# Recognition of a Four-Helix Bundle by a Minibinder

The binding site on this four-helix bundle protein from Lewinellaceae mixes leucines and aromatic rings with lysines and arginines. A partner faces the problem of covering hydrocarbon surface while accommodating charges that would otherwise be solvated by water.

Target sequence: MTINNLPKYELYEEGSQIRRSSKSVKSTLVEGYGRRQYKQDFVKFLIYSLASNDETIDHLENLYRTKSLKEVQIYEDLHKRLITLGKKLNLFLQSVEKYHRSIK

Starting binder sequence: DEEDEEEFIEEIKEEMKKPSEKSRKEYAEILSLMEKMKNGEELSESEVDKLQRLFVKYLSNEIDSIESIEDLMEEEFEEEQ

Co-folded model of the target and the binder:
């Protein structure tokens, strides 16, 4: 076994990564919209948003797999919401690619 | 994906059953624009702009809800100490 408080430390570290990546989903979504004059910028930041959501899913799955997150109802609810969010972000990206008109 | 699009439309229809008039109006606007897309109708530039604005707002609200659940998860970690 490792040095004192490692289970607590690992739990806080993974939880911090979830908050960071989840906040990044929103910040990149909003930044992409703010740059929508340029279709390629809009698309790029939406791809970043999708990647951040995938990262959040990965962190959540790791917390559950390692039994750091034990509450099954919290895991299942959050996991379903994150998967659904990814589908919605992808639909939005597809709509931007199809309908958006760049000024260039 | 048509299946994902239909799931989104059904979710919005359920959200429209809520009593908040402001939220209901915004959901009705998203639903109307998504139904036009589903039916193969063209969207004007102003309709595209509105769809994108409302989509971002809707998704931002979903992310805020997810962050609230993440906060609850973090509170549970702290209580185990």
């Amino acid at each position: 076994m490792t040095i004192n408080n490692l289970p607590k430390y690992e739990l806080y570290e993974e939880g911090s990564q979830i908050r960071r990546s989840s906040k990044s989903v929103k910040s990149t979504l909003v930044e992409g919209y703010g740059r929508r004059q340029y279709k390629q910028d809009f698309v790029k930041f939406l791809i970043y948003s999708l990647a951040s959501n995938d990262e959040t899913i990965d962190h959540l799955e790791n917390l559950y797999r390692t039994k750091s997150l034990k509450e099954v109802q919290i895991y299942e609810d959050l996991h379903k919401r994150l998967i659904t969010l990814g589908k919605k972000l992808n639909l939005f990206l597809q709509s931007v690619e199809k309908y958006h008109r760049s000024i260039k | 994906d048509e299946e994902d699009e239909e799931e989104f439309i059904e979710e919005i229809k359920e959200e429209m059953k809520k009593p908040s008039e402001k939220s209901r109006k915004e959901y009705a606007e998203i639903l109307s624009l998504m139904e036009k897309m589903k039916n193969g109708e063209e969207l004007s530039e102003s309709e595209v702009d509105k769809l994108q604005r409302l989509f971002v707002k809707y998704l931002s609200n979903e992310i805020d809800s997810i962050e609230s659940i993440e906060d609850l998860m973090e509170e549970e970690f702290e209580e185990e100490q």

All structures and binding effects described here are computed predictions, not experimental observations.

The 81-residue binder lays its third helix along the site, while its first helix meets target Lys87, Lys88 and Leu91. Each mutant carries substitutions in the binder and is compared with the baseline, the best design up to that point.

## The third helix and its neighbours

The mutant combining P19G, F55T and E67I is predicted to bind better than the starting design. Binder Glu67 only grazes target Ser22 and Lys23, whereas isoleucine packs against both, plausibly supplying a better nonpolar surface. Binder Thr55 keeps the contact with target Phe92, and loop position 19 makes no lasting contact in either form. Elsewhere, binder Asp49 gains a salt bridge to target Arg36, and binder Ile66 leaves target Leu85. No substitution can be credited alone, and all three enter the baseline.

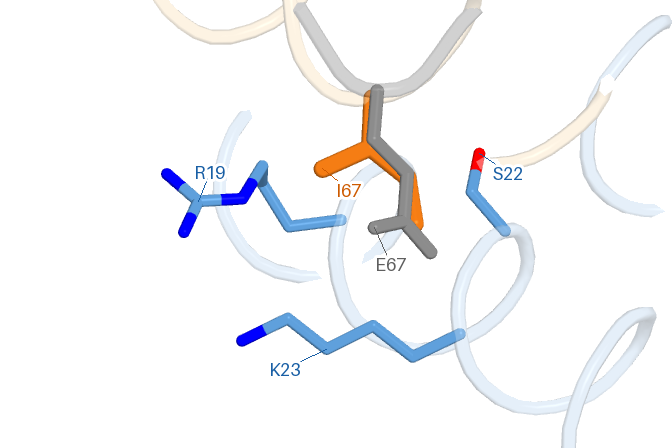
E67I beside target Arg19, Ser22 and Lys23, with the old side chain gray, the new one orange and target residues blue. Throughout, dashed lines are the polar contacts of just the one model drawn; a bond that most other predictions lack is treated as absent in the text.

Following R53L, the binder is expected to hold the target about as tightly as the baseline does. Leucine, like arginine, lies against target Tyr33, suggesting that this contact needs no charge. The salt bridge from binder Asp49 to target Arg36 disappears, and the substitution is not kept.

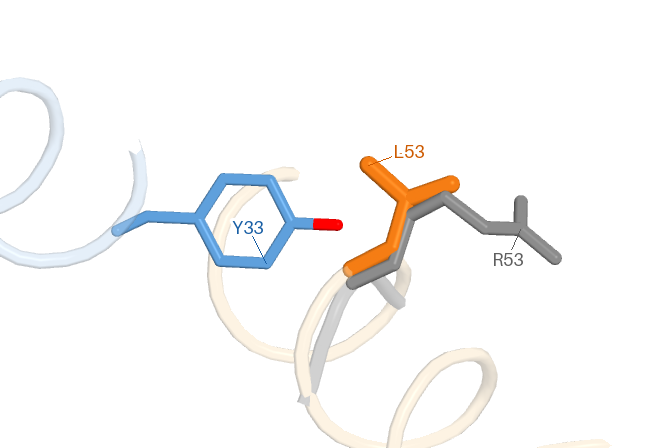
R53L beside target Tyr33.

Predicted binding worsens with D4Y, F8D and E62V together. In the first helix, position 4 loses target Lys87 and Leu91, and position 8 loses target Lys88 and Leu91. In the third, Val62 trades a salt bridge to target Lys88 for a glancing contact with target Leu85. Binder Glu7 and Glu11 also lose their bridges to these lysines. Lost charge pairing and lost packing may both contribute, and the baseline stands.

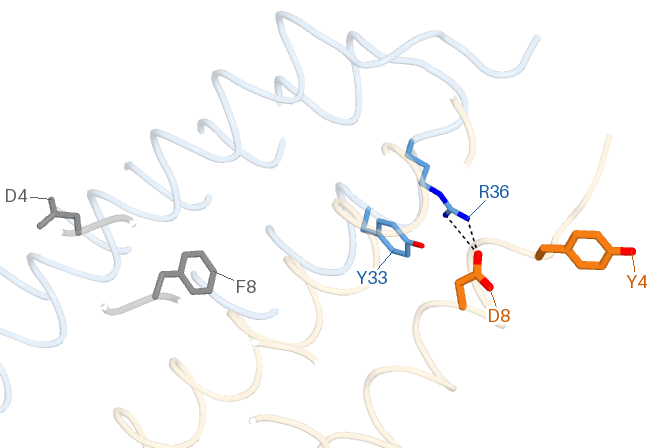
D4Y and F8D with target Tyr33 and Arg36, the old binder superimposed on the new pose.

## The C-terminal stretch of the third helix

E76D seems to leave the modelled affinity intact. Binder Glu76 sits near the like charge of target Glu71, and the shorter aspartate withdraws from contact. Relieving this apparent repulsion brings no clear benefit, perhaps because water already screens it, so glutamate stays.

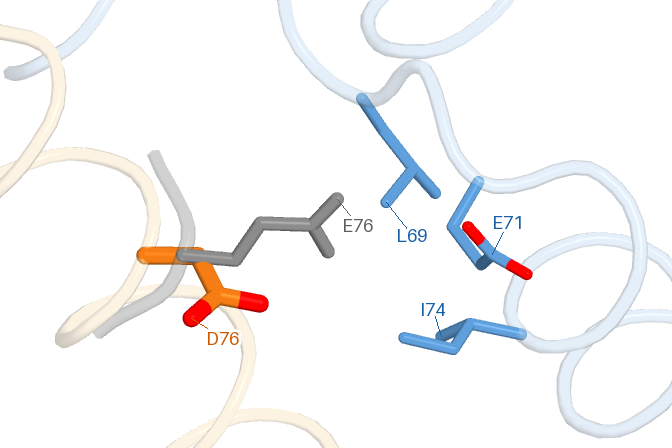
E76D with target Leu69, Glu71 and Ile74.

As for E70A, the mutant is predicted to bind much like the baseline. Binder Glu70 lies against target Ile18 and Leu78 and hydrogen-bonds to target Ser22, while alanine touches target Arg19 instead. Binder Ile66 regains target Leu85, and binder Phe77 exchanges target Ser68 for Gly15. Such repacking may offset the lost hydrogen bond, but alanine is not adopted.

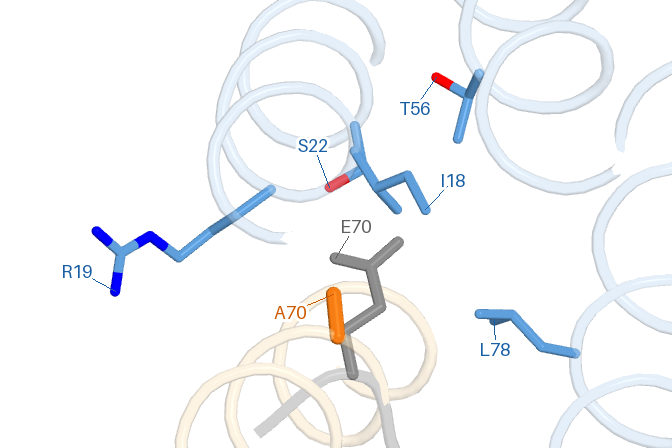
E70A among target Ile18, Arg19, Ser22, Thr56 and Leu78.

With F77L introduced, computed affinity holds steady. The binder's aromatic ring rests on target Leu11 and Ser68, whereas leucine only brushes the serine. The ring's packing therefore appears to add little, though it remains in the baseline.

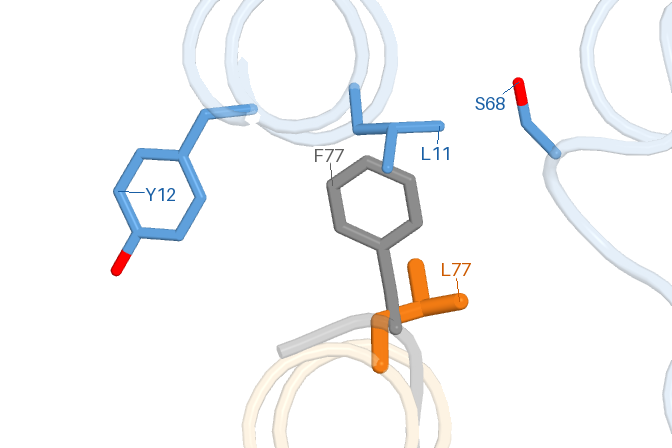
F77L near target Leu11, Tyr12 and Ser68.

## Around target Lys88 and Phe92, and out to the edges

Against the baseline, the mutant carrying D1N, E11P and E74Q is predicted to bind worse. Binder position 1 loses a hydrogen bond to target Gln94, and Pro11 touches target Lys88 without the former salt bridge. Binder Gln74 gives up a bridge to target Arg19 and merely skims target Gly15 and Ser16. Packing against target Lys87 passes from binder Asp4 to Glu7. Proline may also distort the first helix, but these effects cannot be separated, and none of the substitutions is kept.

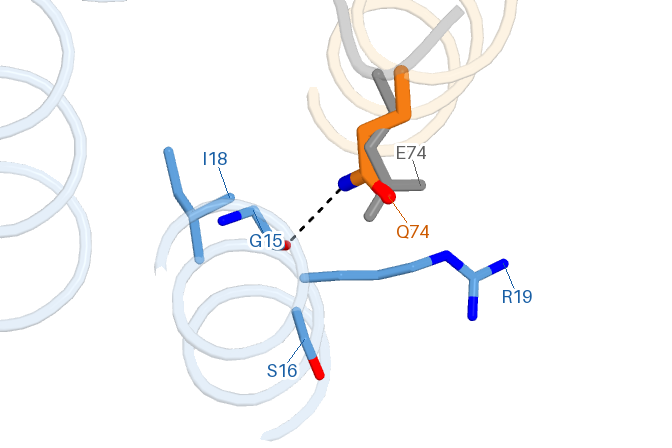
E74Q with target Gly15, Ser16, Ile18 and Arg19.

Following T55N, the binder is expected to bind less tightly. Both side chains reach target Phe92 from the third helix. Binder Glu5 gains target Leu91 and binder Glu76 moves away from target Glu71, so the contacts do not explain the loss. A polar amide may suit the aromatic ring less well than the methyl-bearing threonine, which stays.

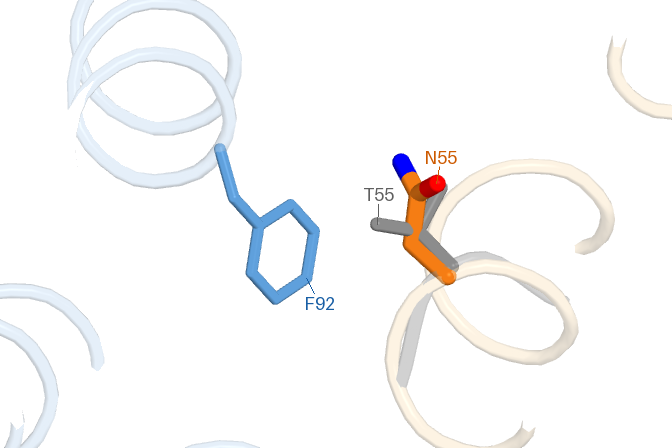
T55N beside target Phe92.

Modelled binding weakens with E11L. Leucine packs against target Lys88 but cannot pair with its ammonium group as glutamate does, and binder Asp4 loses its packing against target Lys87. The likely inference is that hydrocarbon contact cannot replace the charge at this first-helix position. Leucine is set aside.

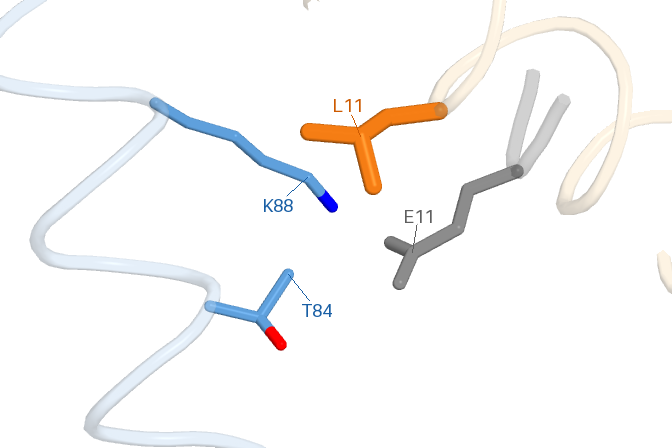
E11L with target Thr84 and Lys88.

E45D appears to leave predicted affinity unchanged. At the start of the binder's third helix, either acid makes only marginal contact with target Arg101, so there is probably little to lose by shortening it. The baseline is retained.

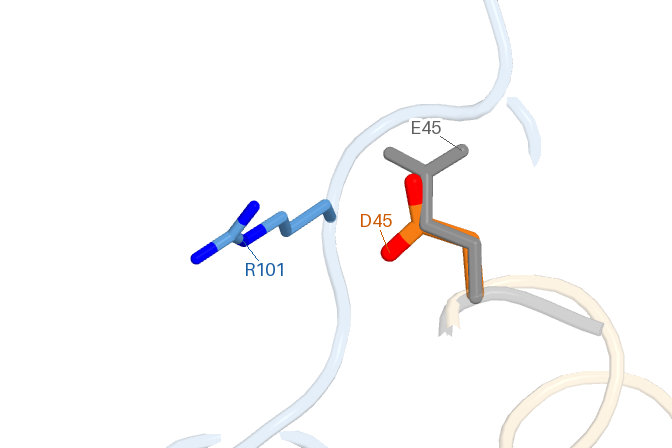
E45D near target Arg101.

For E5P, F8L and M73Q together, the prediction is looser binding. Binder position 5 still grazes target Leu91, and Leu8 preserves packing against target Lys88 and Leu91. Binder Gln73, however, loses methionine's contacts with target Leu69 and Ile74, and binder Glu70 leaves target Ile18 and Ser22. New polar links join binder Glu15 to target Lys88 and binder Ser65 to target Arg81. Lost hydrophobic contact and a proline within a helix are both plausible causes, and the combination is dropped.

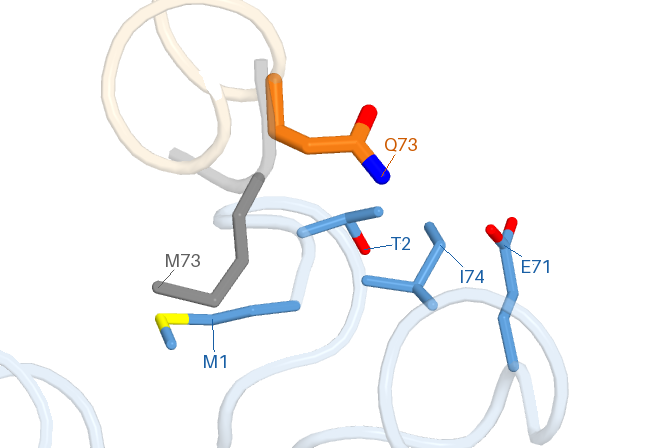
M73Q with target Met1, Thr2, Glu71 and Ile74, the old binder superimposed on the new pose.

## Acidic side chains along the interface

With E76Q introduced, computed affinity stays level. The neutral amide removes the like-charge approach to target Glu71 but finds no stable partner. As with aspartate at this position, the result suggests that the repulsion costs little, and glutamate remains.

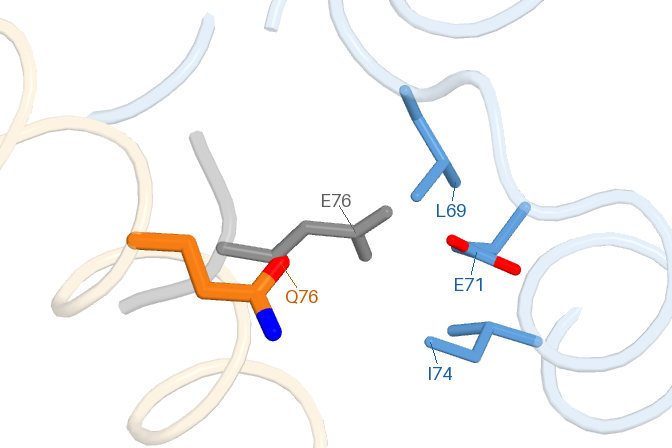
E76Q with target Leu69, Glu71 and Ile74.

The D71F mutant is predicted to be about equivalent to the baseline. A salt bridge from the third helix to target Arg19 gives way to a faint contact with the ring, while binder Glu5 gains packing against target Leu91. This ion pair appears dispensable, but phenylalanine is not carried forward.

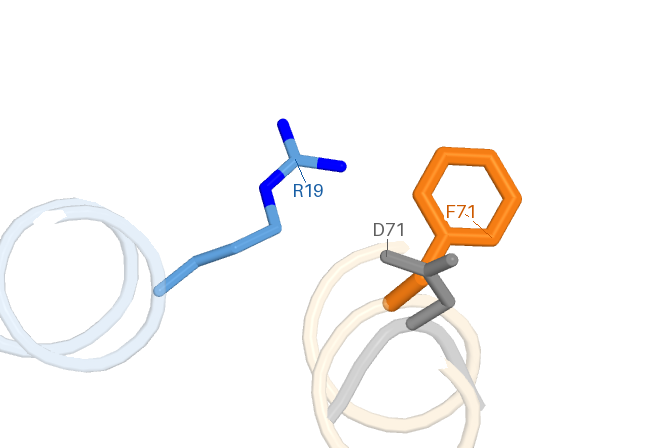
D71F beside target Arg19.

Following E11D, the binder is expected to grip the target more tightly. Aspartate preserves the salt bridge to target Lys88 and also packs against that residue. Being one methylene shorter, it may hold the charge pair more compactly, with less flexibility to surrender. Read alongside E11L, this suggests that packing helps here when the charge is retained. Asp11 joins the baseline.

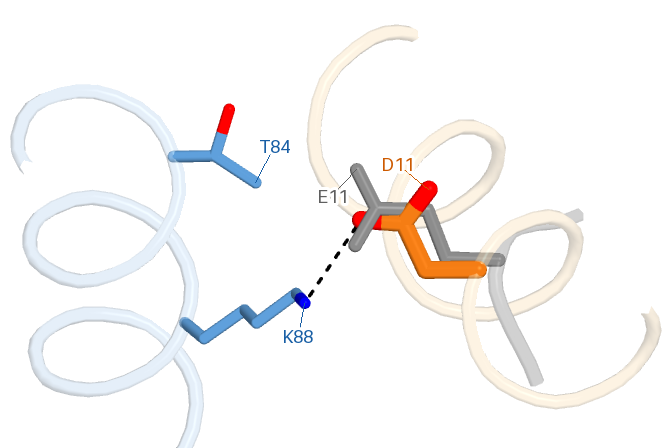
E11D with target Thr84 and Lys88.

## Packing near target Leu91 and Ile18

Predicted binding holds with F8M. Methionine covers target Lys88 and Leu91 as phenylalanine does, although binder Asp4 loses its salt bridge to target Lys87. A flexible nonpolar chain can apparently stand in for the ring, but without a gain the baseline keeps Phe8.

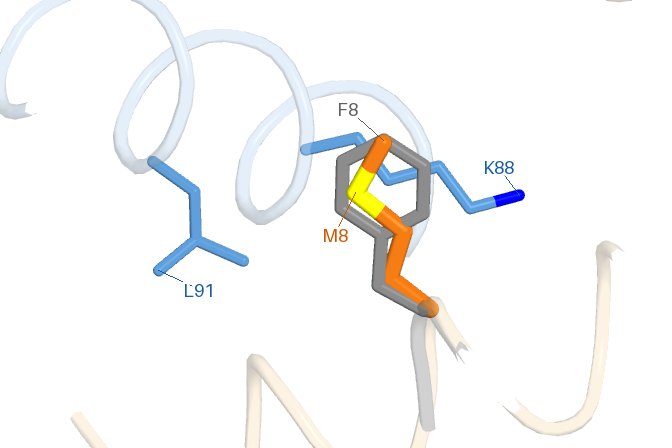
F8M with target Lys88 and Leu91.

E74N seems to preserve the computed affinity. In the current baseline, binder Glu74 only skirts target Gly15, Ser16 and Arg19. Asparagine settles against that glycine and hydrogen-bonds to its backbone. The new bond may simply repay the cost of displacing water, and the substitution is not adopted.

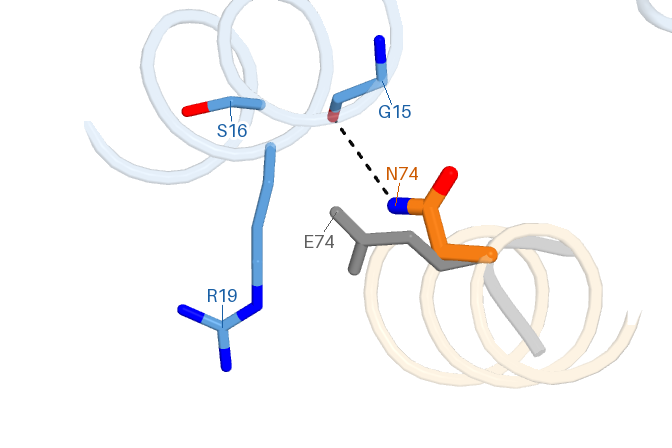
E74N with target Gly15, Ser16 and Arg19.

In the case of E42D, E70V and F77K, the mutant is predicted to bind about as well as the baseline. Binder loop position 42 remains without a lasting partner. Binder Val70 loses the hydrogen bond to target Ser22 but extends its packing from target Ile18 to Arg19 and Leu78. Binder Lys77 replaces packing against target Leu63, Ser68 and Leu69 with a hydrogen bond to that serine. Among other shifts, binder Glu78 pairs with target Arg19 and binder Leu59 leaves target Leu29. Gains and losses may cancel, and the baseline stands.

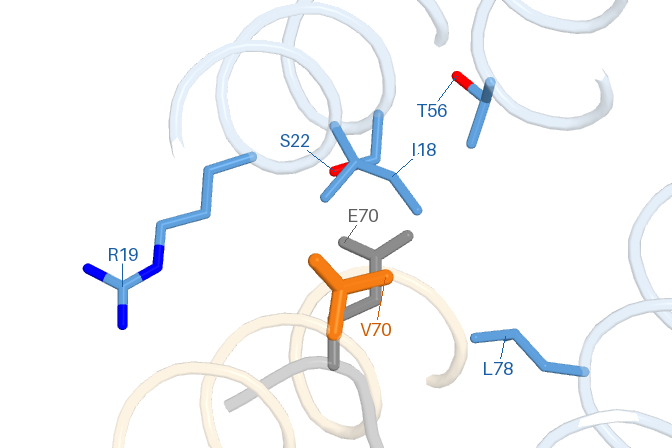
E70V among target Ile18, Arg19, Ser22, Thr56 and Leu78.

With E42D, I69L and E70V introduced, predicted affinity falls, and the binder docks differently. Its position 69 moves from target Leu78 and Arg81 to Lys26, and position 70 from target Ile18 and Ser22 to Leu29, while position 42 stays unengaged. Because the preceding mutant tolerates E42D and E70V, the altered branching at position 69 is a suspect. That mutant also carries F77K, however, so the comparison does not isolate I69L. The combination is not kept.

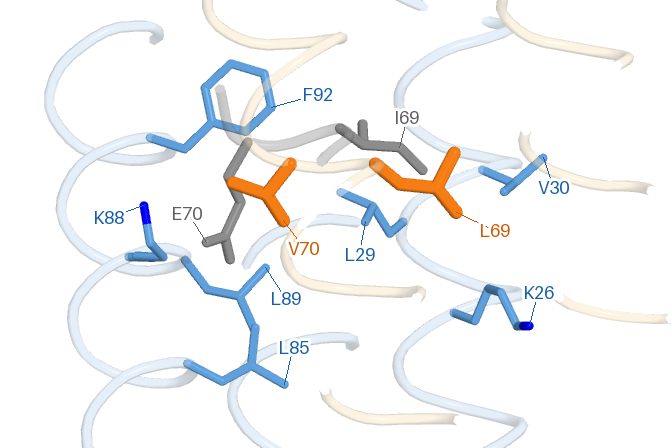
E70V and I69L with target Lys26, Leu29, Val30, Leu85, Lys88, Leu89 and Phe92, the old binder superimposed on the new pose.

## The interface as a whole

The best design carries E11D, P19G, F55T and E67I. It is predicted to bind far better than the starting design, and its interface is modelled with confidence.

Final binder sequence: DEEDEEEFIEDIKEEMKKGSEKSRKEYAEILSLMEKMKNGEELSESEVDKLQRLTVKYLSNEIDSIISIEDLMEEEFEEEQ

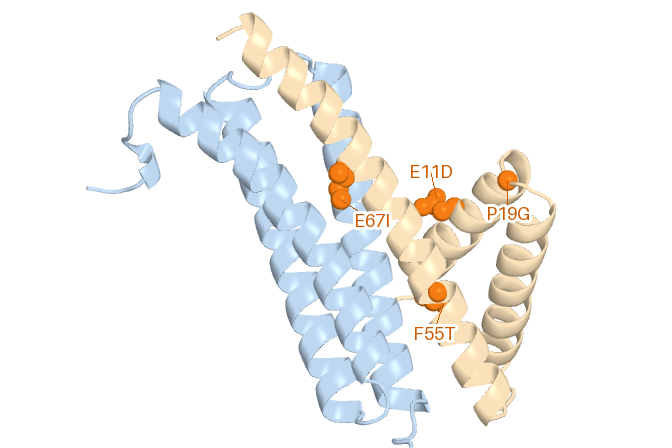
The whole final complex, with the target pale blue, the binder pale orange and side chains that differ from the start as orange spheres.

The predictions favor a largely nonpolar face on the third helix, flanked by acids that meet the target's lysines. Binder Val56, Leu59, Ile63 and Ile66 cover a strip running from target Tyr33 and Phe92 to Leu82, although their individual contributions are untested. Binder Ile67 extends this face and belongs to a favorable combination. The clearest preferences are for aspartate at binder position 11, sharing target Lys88 with binder Glu62, and for threonine over asparagine at position 55. Position 8 accepts either phenylalanine or methionine, while positions 45, 53, 70, 71, 74, 76 and 77 tolerate the single substitutions tried.

The predictions disfavor removing the charge at binder position 11. Less directly, the combined mutants argue against stripping other acids from around target Lys87 and Lys88, placing proline in the first helix, making binder positions 8 or 73 polar, or reshaping binder Ile69.